# Refining a helical minibinder against a DUF2294 protein

The surface covered by the binder lay on the helices of the target, a DUF2294 domain-containing protein from a Syntrophomonadaceae bacterium. It combined nonpolar leucine, methionine and valine side chains with a positively charged lysine and arginine. The binder was a miniprotein of 83 residues.

Target sequence: MRVKIEGEISRAMTKYYREMLGKGPEETKVYIIEDMVLVRFRGILTRKEQQLVRTQRGCELVKEMRQVLRDSNIDEEERIIMDCTGFQVISSHCDLSTKTGEMVLIFIMDQNVGRIFSGKSCGKEMVISRHPL

Starting binder sequence: MSKEIKIEFVDQLVDIIIFYVNGNTDEADKYFEKVFKDLRKKVDDKNKKELDDLKKQYEIARRIGADKAITVLLKILEFVTQN

A model of the two together, with the target as the first chain:
Amino acid sequence: MRVKIEGEISRAMTKYYREMLGKGPEETKVYIIEDMVLVRFRGILTRKEQQLVRTQRGCELVKEMRQVLRDSNIDEEERIIMDCTGFQVISSHCDLSTKTGEMVLIFIMDQNVGRIFSGKSCGKEMVISRHPL
Amino acid sequence: MSKEIKIEFVDQLVDIIIFYVNGNTDEADKYFEKVFKDLRKKVDDKNKKELDDLKKQYEIARRIGADKAITVLLKILEFVTQN
Repeated sequence: MRVKIEGEISRAMTKYYREMLGKGPEETKVYIIEDMVLVRFRGILTRKEQQLVRTQRGCELVKEMRQVLRDSNIDEEERIIMDCTGFQVISSHCDLSTKTGEMVLIFIMDQNVGRIFSGKSCGKEMVISRHPL
Repeated sequence: MSKEIKIEFVDQLVDIIIFYVNGNTDEADKYFEKVFKDLRKKVDDKNKKELDDLKKQYEIARRIGADKAITVLLKILEFVTQN
């Protein structure tokens, strides 16, 4: 179950960023660890951003532009995580590396979703809600 | 605005920022006027006052310098994502 949910999140987040930026990441990896959902993007910088990061000022601008976009759209990112997992997001955290073109998102969940989605513990005896009411 | 239209304006605003970074200030301002005109047509009437205020801020900021102009362009980018 965990691997299936990680795959769902990976596809949804890749699609989300492709639609928002006109270009998706080259690679998206998702890890569900305890109460955390970690999303790691590689190749996340657009061609225009790659041009900007050749200077220190351009790196600062790319980080600022990305922060504005994330702050404006944080509810949608958290909605994606809630829809895929069925649990609530308590907080989200992000860091972009202009050196490597990598970006990491961490979502802190209201439950230990890593344990819930383990193949043995969440089988027939657990109810997993994908749509919190 | 539709999500596709918002993405187009975000891309255009990034192009204006790149013009300023490269020192192409005349190109930046010329393209800003085109983008702003198109954006204003797509914004709901209730939000046009906020957008017009941002243009006033931009006009003041560009006379101060490229960094100040970029700061206002980031505010307009935020406006586009929210509306």

On binder helix 1, Asp11 and Asp15 formed salt bridges with target Lys48, while Ile7, Val10, Val14, Ile18 and Val21 made packing contacts. On binder helix 4, Asp67 paired with target Arg57, and later turns rested against target Leu61, Met65, Val68 and Ser72.

All structures and outcomes here reflect a computational model's view of the interface, not laboratory measurements. Each variant was made from, and compared with, the best design so far, called the parent sequence. Substitutions always refer to the binder.

## 1. D11F

The main point about D11F was that it greatly weakened the predicted interaction. Phenylalanine could not keep the aspartate's salt bridge to target Lys48, and that loss may have gone uncompensated. The binder could not be placed reliably, so the ring's contacts were unknown.

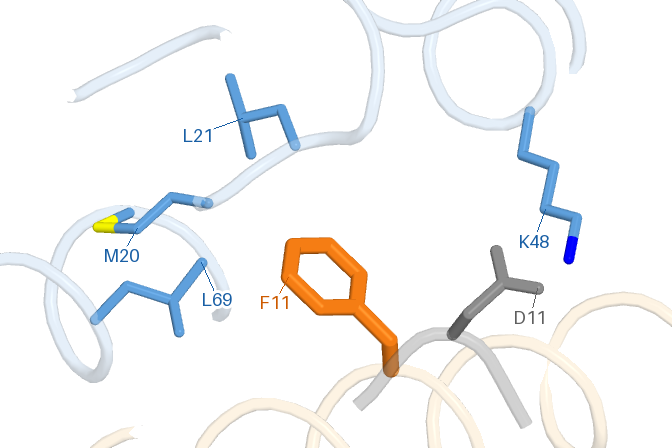
D11F is shown with the old side chain in gray, the new one in orange, and target Met20, Leu21, Lys48 and Leu69 in blue. In every panel, a dashed line is a polar contact in that particular model; a bond that most other predictions lack is treated as absent in the text.

## 2. D11W

Of the parent sequence and the D11W variant, neither was clearly the better predicted binder. Tryptophan gave up the salt bridge but packed against target Leu21, Thr46 and Glu49. It also hydrogen-bonded to the backbone of target Met20 and, through its own backbone, to target Lys48. These contacts plausibly offset the loss. Aspartate was retained.

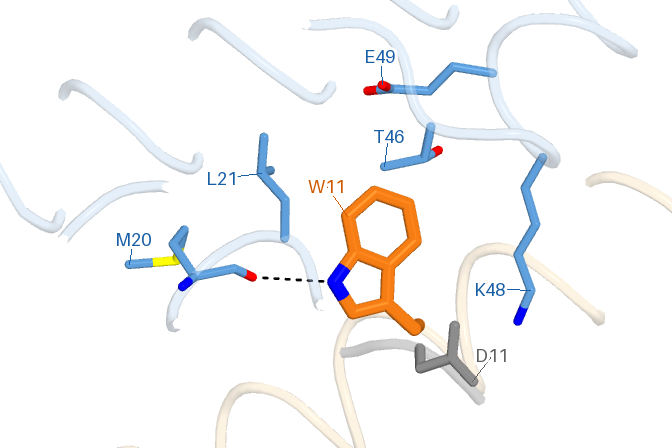
D11W is shown with target Met20, Leu21, Thr46, Lys48 and Glu49.

## 3. L74F

Compared with the parent sequence, L74F was predicted to reduce affinity. Leucine had rested on target Met65, and phenylalanine reached target Leu61 and Glu64 as well. However, binder Ile70 lost its contact with that same Leu61, suggesting that the ring gained ground at a neighbor's expense.

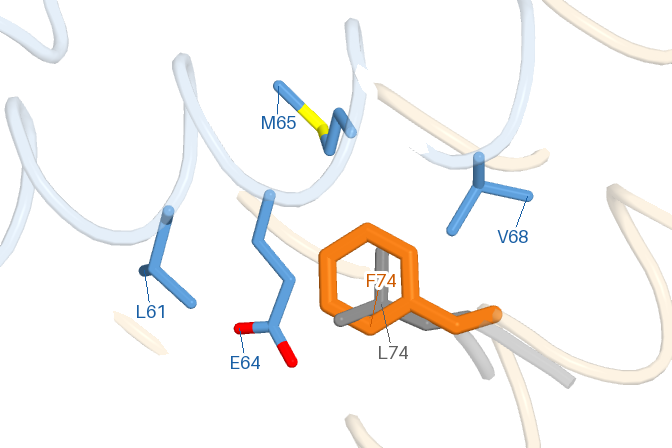
L74F is shown with target Leu61, Glu64, Met65 and Val68.

## 4. D11E+I18M+Q82L

With D11E+I18M+Q82L, the complex was expected to form less readily. Binder Asp11 had paired with target Lys48, and binder Ile18 had packed against target Lys48 and Leu52, whereas binder Gln82 had no consistent partner. No dependable arrangement emerged for the variant, and no single substitution could be blamed.

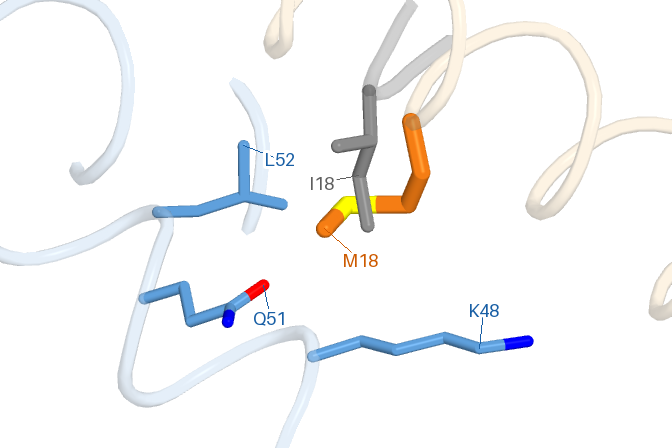
I18M is shown with target Lys48, Gln51 and Leu52.

## 5. I18E

The effect of I18E was to weaken the modelled interaction. The binder's placement became uncertain, but a carboxylate was probably a poor replacement for isoleucine against target Leu52 and Lys48. Although lysine ends in a positive charge, much of its side chain is hydrocarbon.

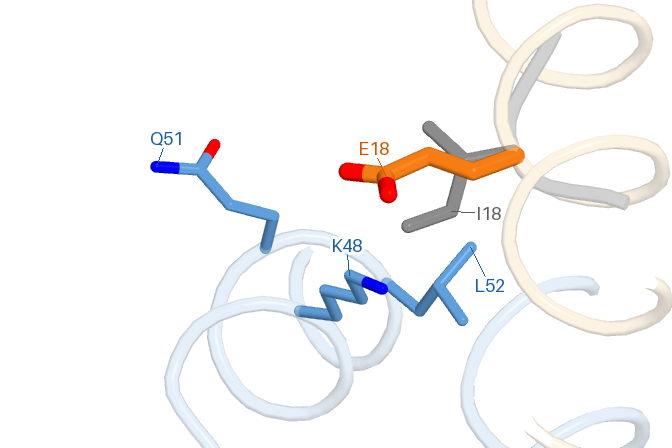
I18E is shown with target Lys48, Gln51 and Leu52.

## 6. I18Q

Between the parent sequence and the I18Q variant, the better predicted binder was the parent. Again the new contacts could not be established. Because glutamine is neutral, lost nonpolar packing against target Lys48 and Leu52 explained this result and the preceding one more plausibly than charge did.

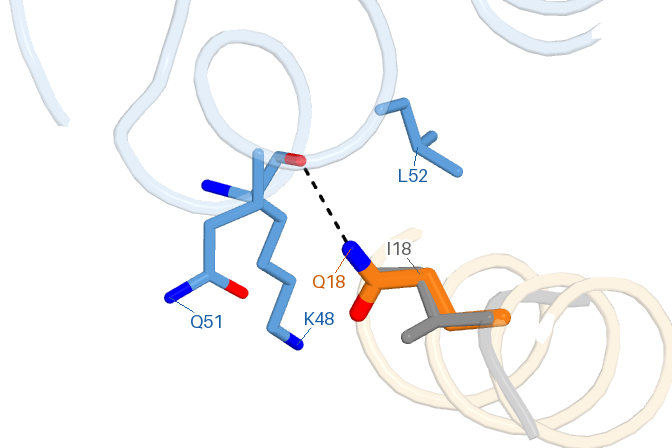
I18Q is shown with target Lys48, Gln51 and Leu52.

## 7. D15K+E78S+T81H

Relative to the parent sequence, D15K+E78S+T81H was predicted to reduce affinity sharply. D15K put a like charge where aspartate had paired with target Lys48, while the other substitutions altered residues that had lain against target Val68 and Ser72. Repulsion was a reasonable suspect, but the effects could not be separated, and the modelled complex was unreliable.

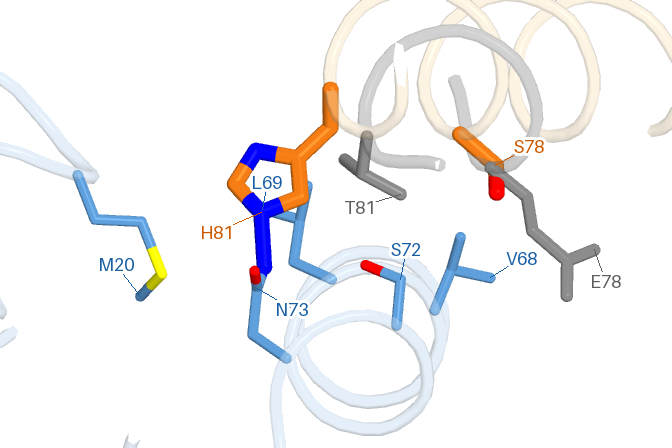
T81H and E78S are shown with target Met20, Val68, Leu69, Ser72 and Asn73.

## 8. D67E

Upon the D67E substitution, the complex was predicted to form more readily. Glutamate kept the salt bridge to target Arg57 and also packed against it, perhaps because the extra methylene group gave it more reach. Elsewhere, binder Leu77 gained contact with target Met65. This variant became the parent sequence.

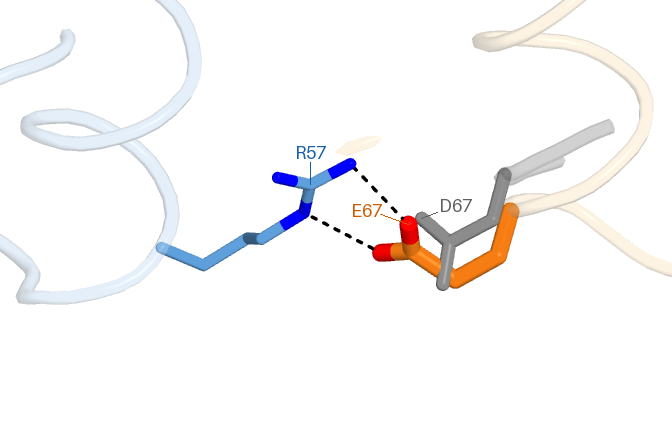
D67E is shown with target Arg57.

## 9. L77M

What mattered about L77M was that it strengthened the computed interaction. Both side chains lay against target Met65 and Val68, so the contacts alone did not explain the gain. Unbranched, flexible methionine may have fitted that surface more closely. L77M was carried forward.

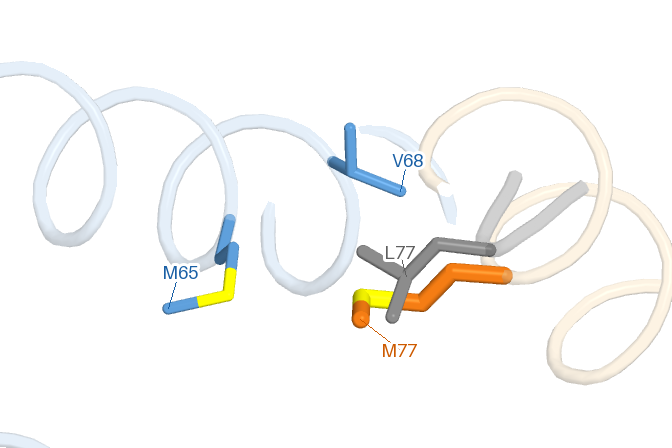
L77M is shown with target Met65 and Val68.

## 10. I7V+E59D+E78A

Of the parent sequence and the I7V+E59D+E78A variant, the variant was predicted to bind better. Binder Val7 preserved the contact with target Met20, and position 59, on binder helix 3, had no regular target partner before or after. Binder Ala78 only grazed target Val68 and Ser72, whereas glutamate had packed against that valine. Removing a charge beside a nonpolar residue may have helped, but no substitution was tested alone. All three entered the parent sequence.

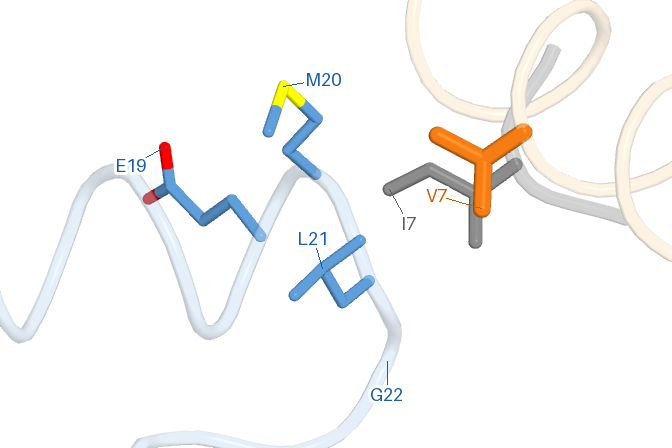
I7V is shown with target Glu19, Met20, Leu21 and Gly22.

## 11. D11E

D11E, compared with the parent sequence, was predicted to lower affinity. The charge was unchanged, yet the salt bridge to target Lys48 gave way to a hydrogen bond from the binder backbone. The longer side chain presumably positioned its carboxylate less well.

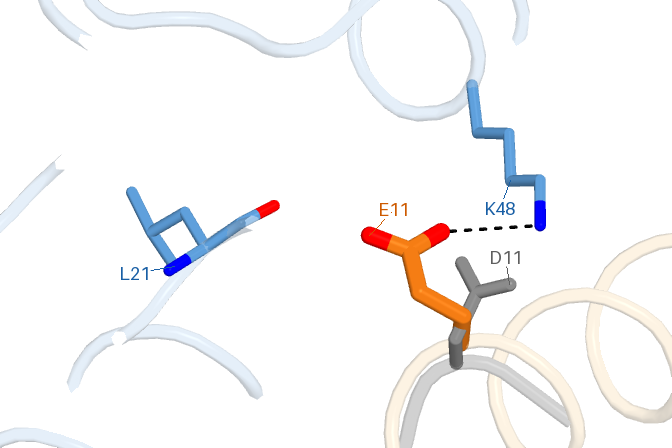
D11E is shown with target Leu21 and Lys48.

## 12. F19Y

With F19Y, the complex was expected to form about as readily as before. Neither ring made lasting contact with the target, which probably explained why the added hydroxyl mattered little. The parent sequence was kept.

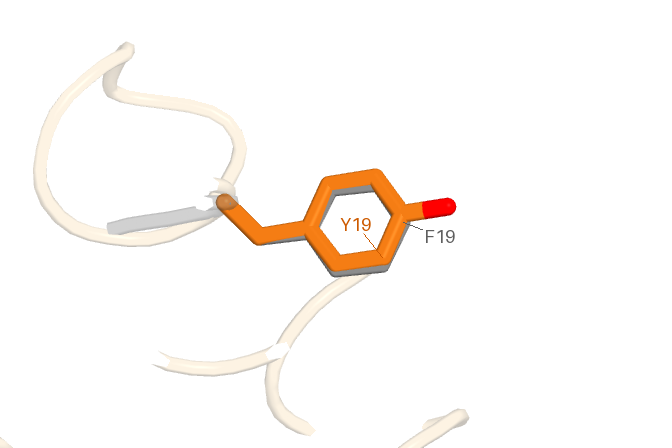
F19Y is shown with no target residue near enough to draw.

## 13. Q82K

Q82K left the predicted interaction essentially unchanged. Glutamine had merely brushed target Ser72, and lysine found no consistent partner, so little seemed to be at stake. The substitution was not adopted.

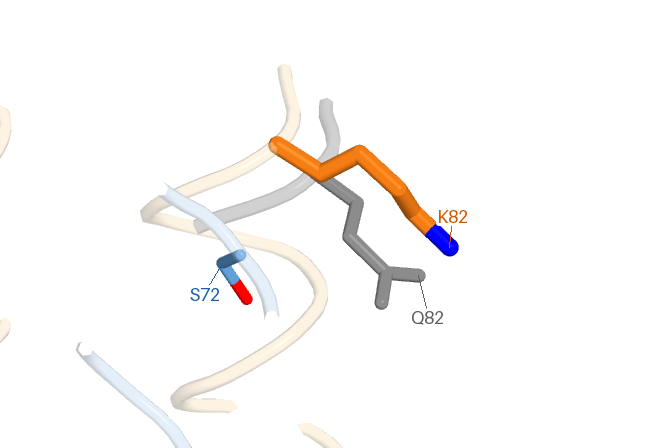
Q82K is shown with target Ser72.

## 14. V21M

Between the parent sequence and the V21M variant, predicted binding favored the parent. Valine had rested on target Leu52, but methionine lay against target Arg57 and Leu61 instead. Binder Asp11 and Gln82 gained packing against target Lys48 and Ser72, respectively. However, binder Val10 lost contact with target Leu69, and a salt bridge in the parent between binder Lys3 and target Glu76 disappeared. Such distant changes suggested that the longer side chain had shifted helix 1.

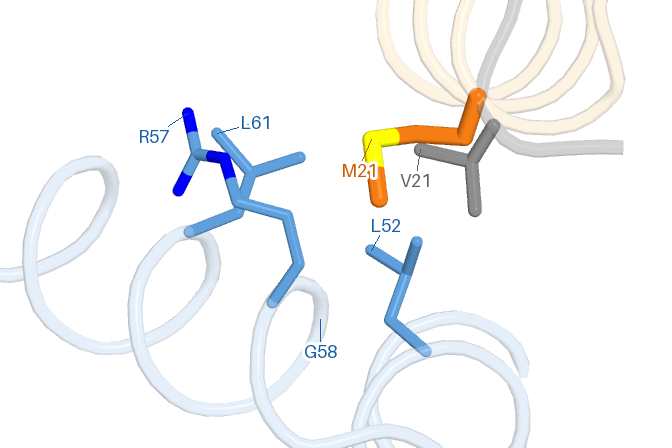
V21M is shown with target Leu52, Arg57, Gly58 and Leu61.

## 15. V21A+E67Y+L74N

Against the parent sequence, V21A+E67Y+L74N was predicted to reduce affinity. Binder Ala21 scarcely reached target Leu52 and Leu61. Binder Tyr67 traded the salt bridge with target Arg57 for packing and a hydrogen bond with target Glu64. Binder Asn74 set a polar amide against target Met65 and Val68, where leucine had covered Glu64 and Met65.

On helix 1, binder Lys3 exchanged its salt bridge to target Glu76 for packing on target Glu19, binder Val7 moved from target Met20 to Leu21 and Gly22, and binder Val10 left target Leu69. The decline could not be assigned to any one change.

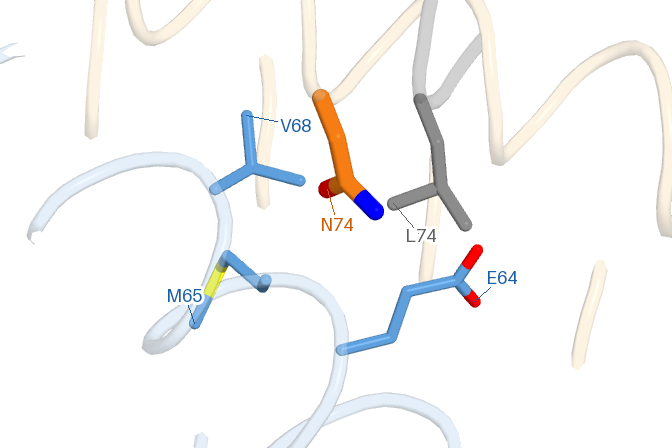
L74N is shown with target Glu64, Met65 and Val68.

## 16. I70A

Upon the I70A substitution, the modelled complex formed far less readily. Isoleucine had packed against target Leu61, which alanine could hardly reach. Added packing between binder Glu67 and target Arg57 did not compensate, implying that nonpolar coverage of the leucine was important.

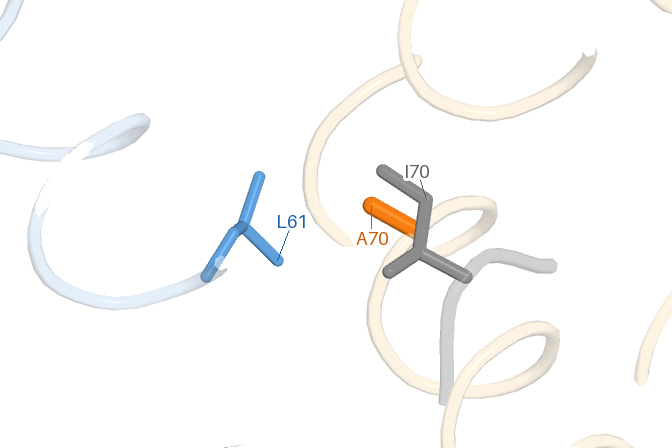
I70A is shown with target Leu61.

## 17. I18V

The consequence of I18V was a weaker predicted interaction. Valine retained the contact with target Leu52 but lost that with target Lys48. Nonpolar character alone therefore seemed insufficient without the reach of isoleucine.

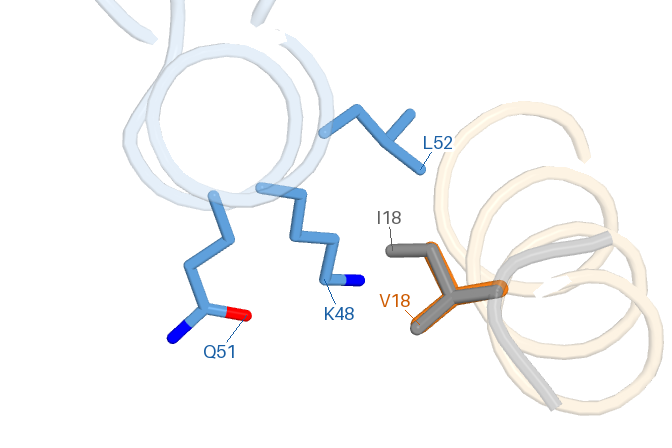
I18V is shown with target Lys48, Gln51 and Leu52.

## 18. M77W

Of the parent sequence and the M77W variant, the parent was by far the better predicted binder. Tryptophan stayed on target Met65 but exchanged target Val68 for Leu69, with which binder Val10 lost contact. The rigid indole probably crowded a site that had accommodated methionine.

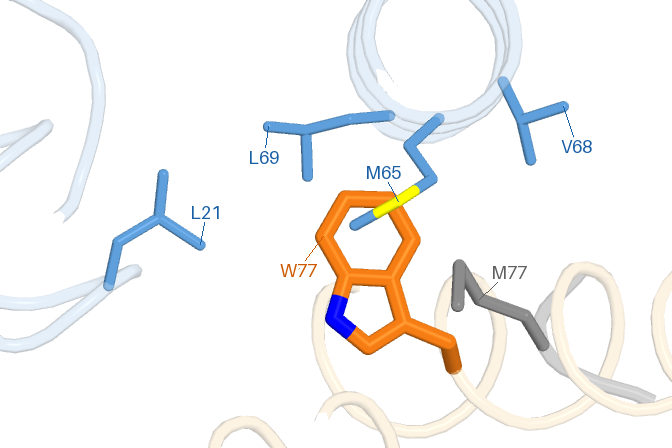
M77W is shown with target Leu21, Met65, Val68 and Leu69.

## The resulting design and the target's preferences

The best design was variant 10, which carried I7V+E59D+D67E+L77M+E78A relative to the start. It was predicted to bind far better than the starting sequence, and its interface was modelled with confidence.

Final binder sequence: MSKEIKVEFVDQLVDIIIFYVNGNTDEADKYFEKVFKDLRKKVDDKNKKELDDLKKQYDIARRIGAEKAITVLLKIMAFVTQN

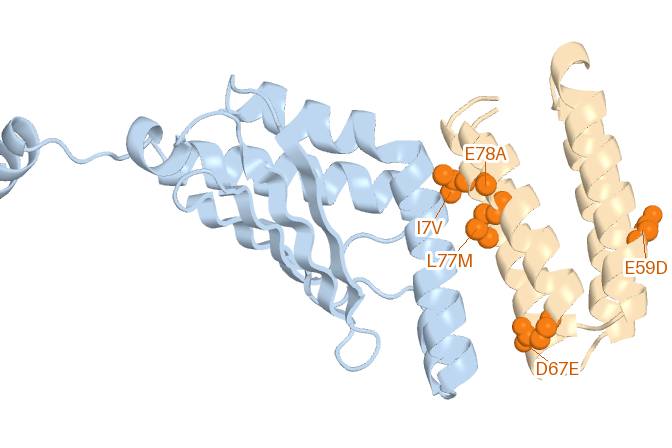
The final complex is shown with the target in pale blue, the binder in pale orange, and side chains that differ from the start as orange spheres.

The predictions favored nonpolar side chains of closely matched size. On binder helix 4, these were Ile70 against target Leu61, Leu74 against target Glu64 and Met65, and Met77 against target Met65 and Val68. On binder helix 1, Ile18 spanned target Lys48 and Leu52, and Val21 met the same leucine. Binder valines 7, 10 and 14 completed the packing, although their individual roles were untested.

Opposite the target's positive charges, the predictions favored acids of suitable length: aspartate at binder position 11 for target Lys48, and glutamate at 67 for target Arg57. Tryptophan was tolerated at 11, apparently through alternative contacts. The final model also paired binder Asp15 with target Lys48, binder Lys3 with target Glu19 and Glu76, and binder Thr81 with target Ser72.

The single substitutions at binder positions 19 and 82 made little difference. The predictions argued against phenylalanine or glutamate at 11, polar residues at 18, smaller side chains at 18 or 70, methionine at 21, and bulky aromatic rings at 74 or 77. Above all, they disfavored new contacts that came at the cost of established nonpolar packing.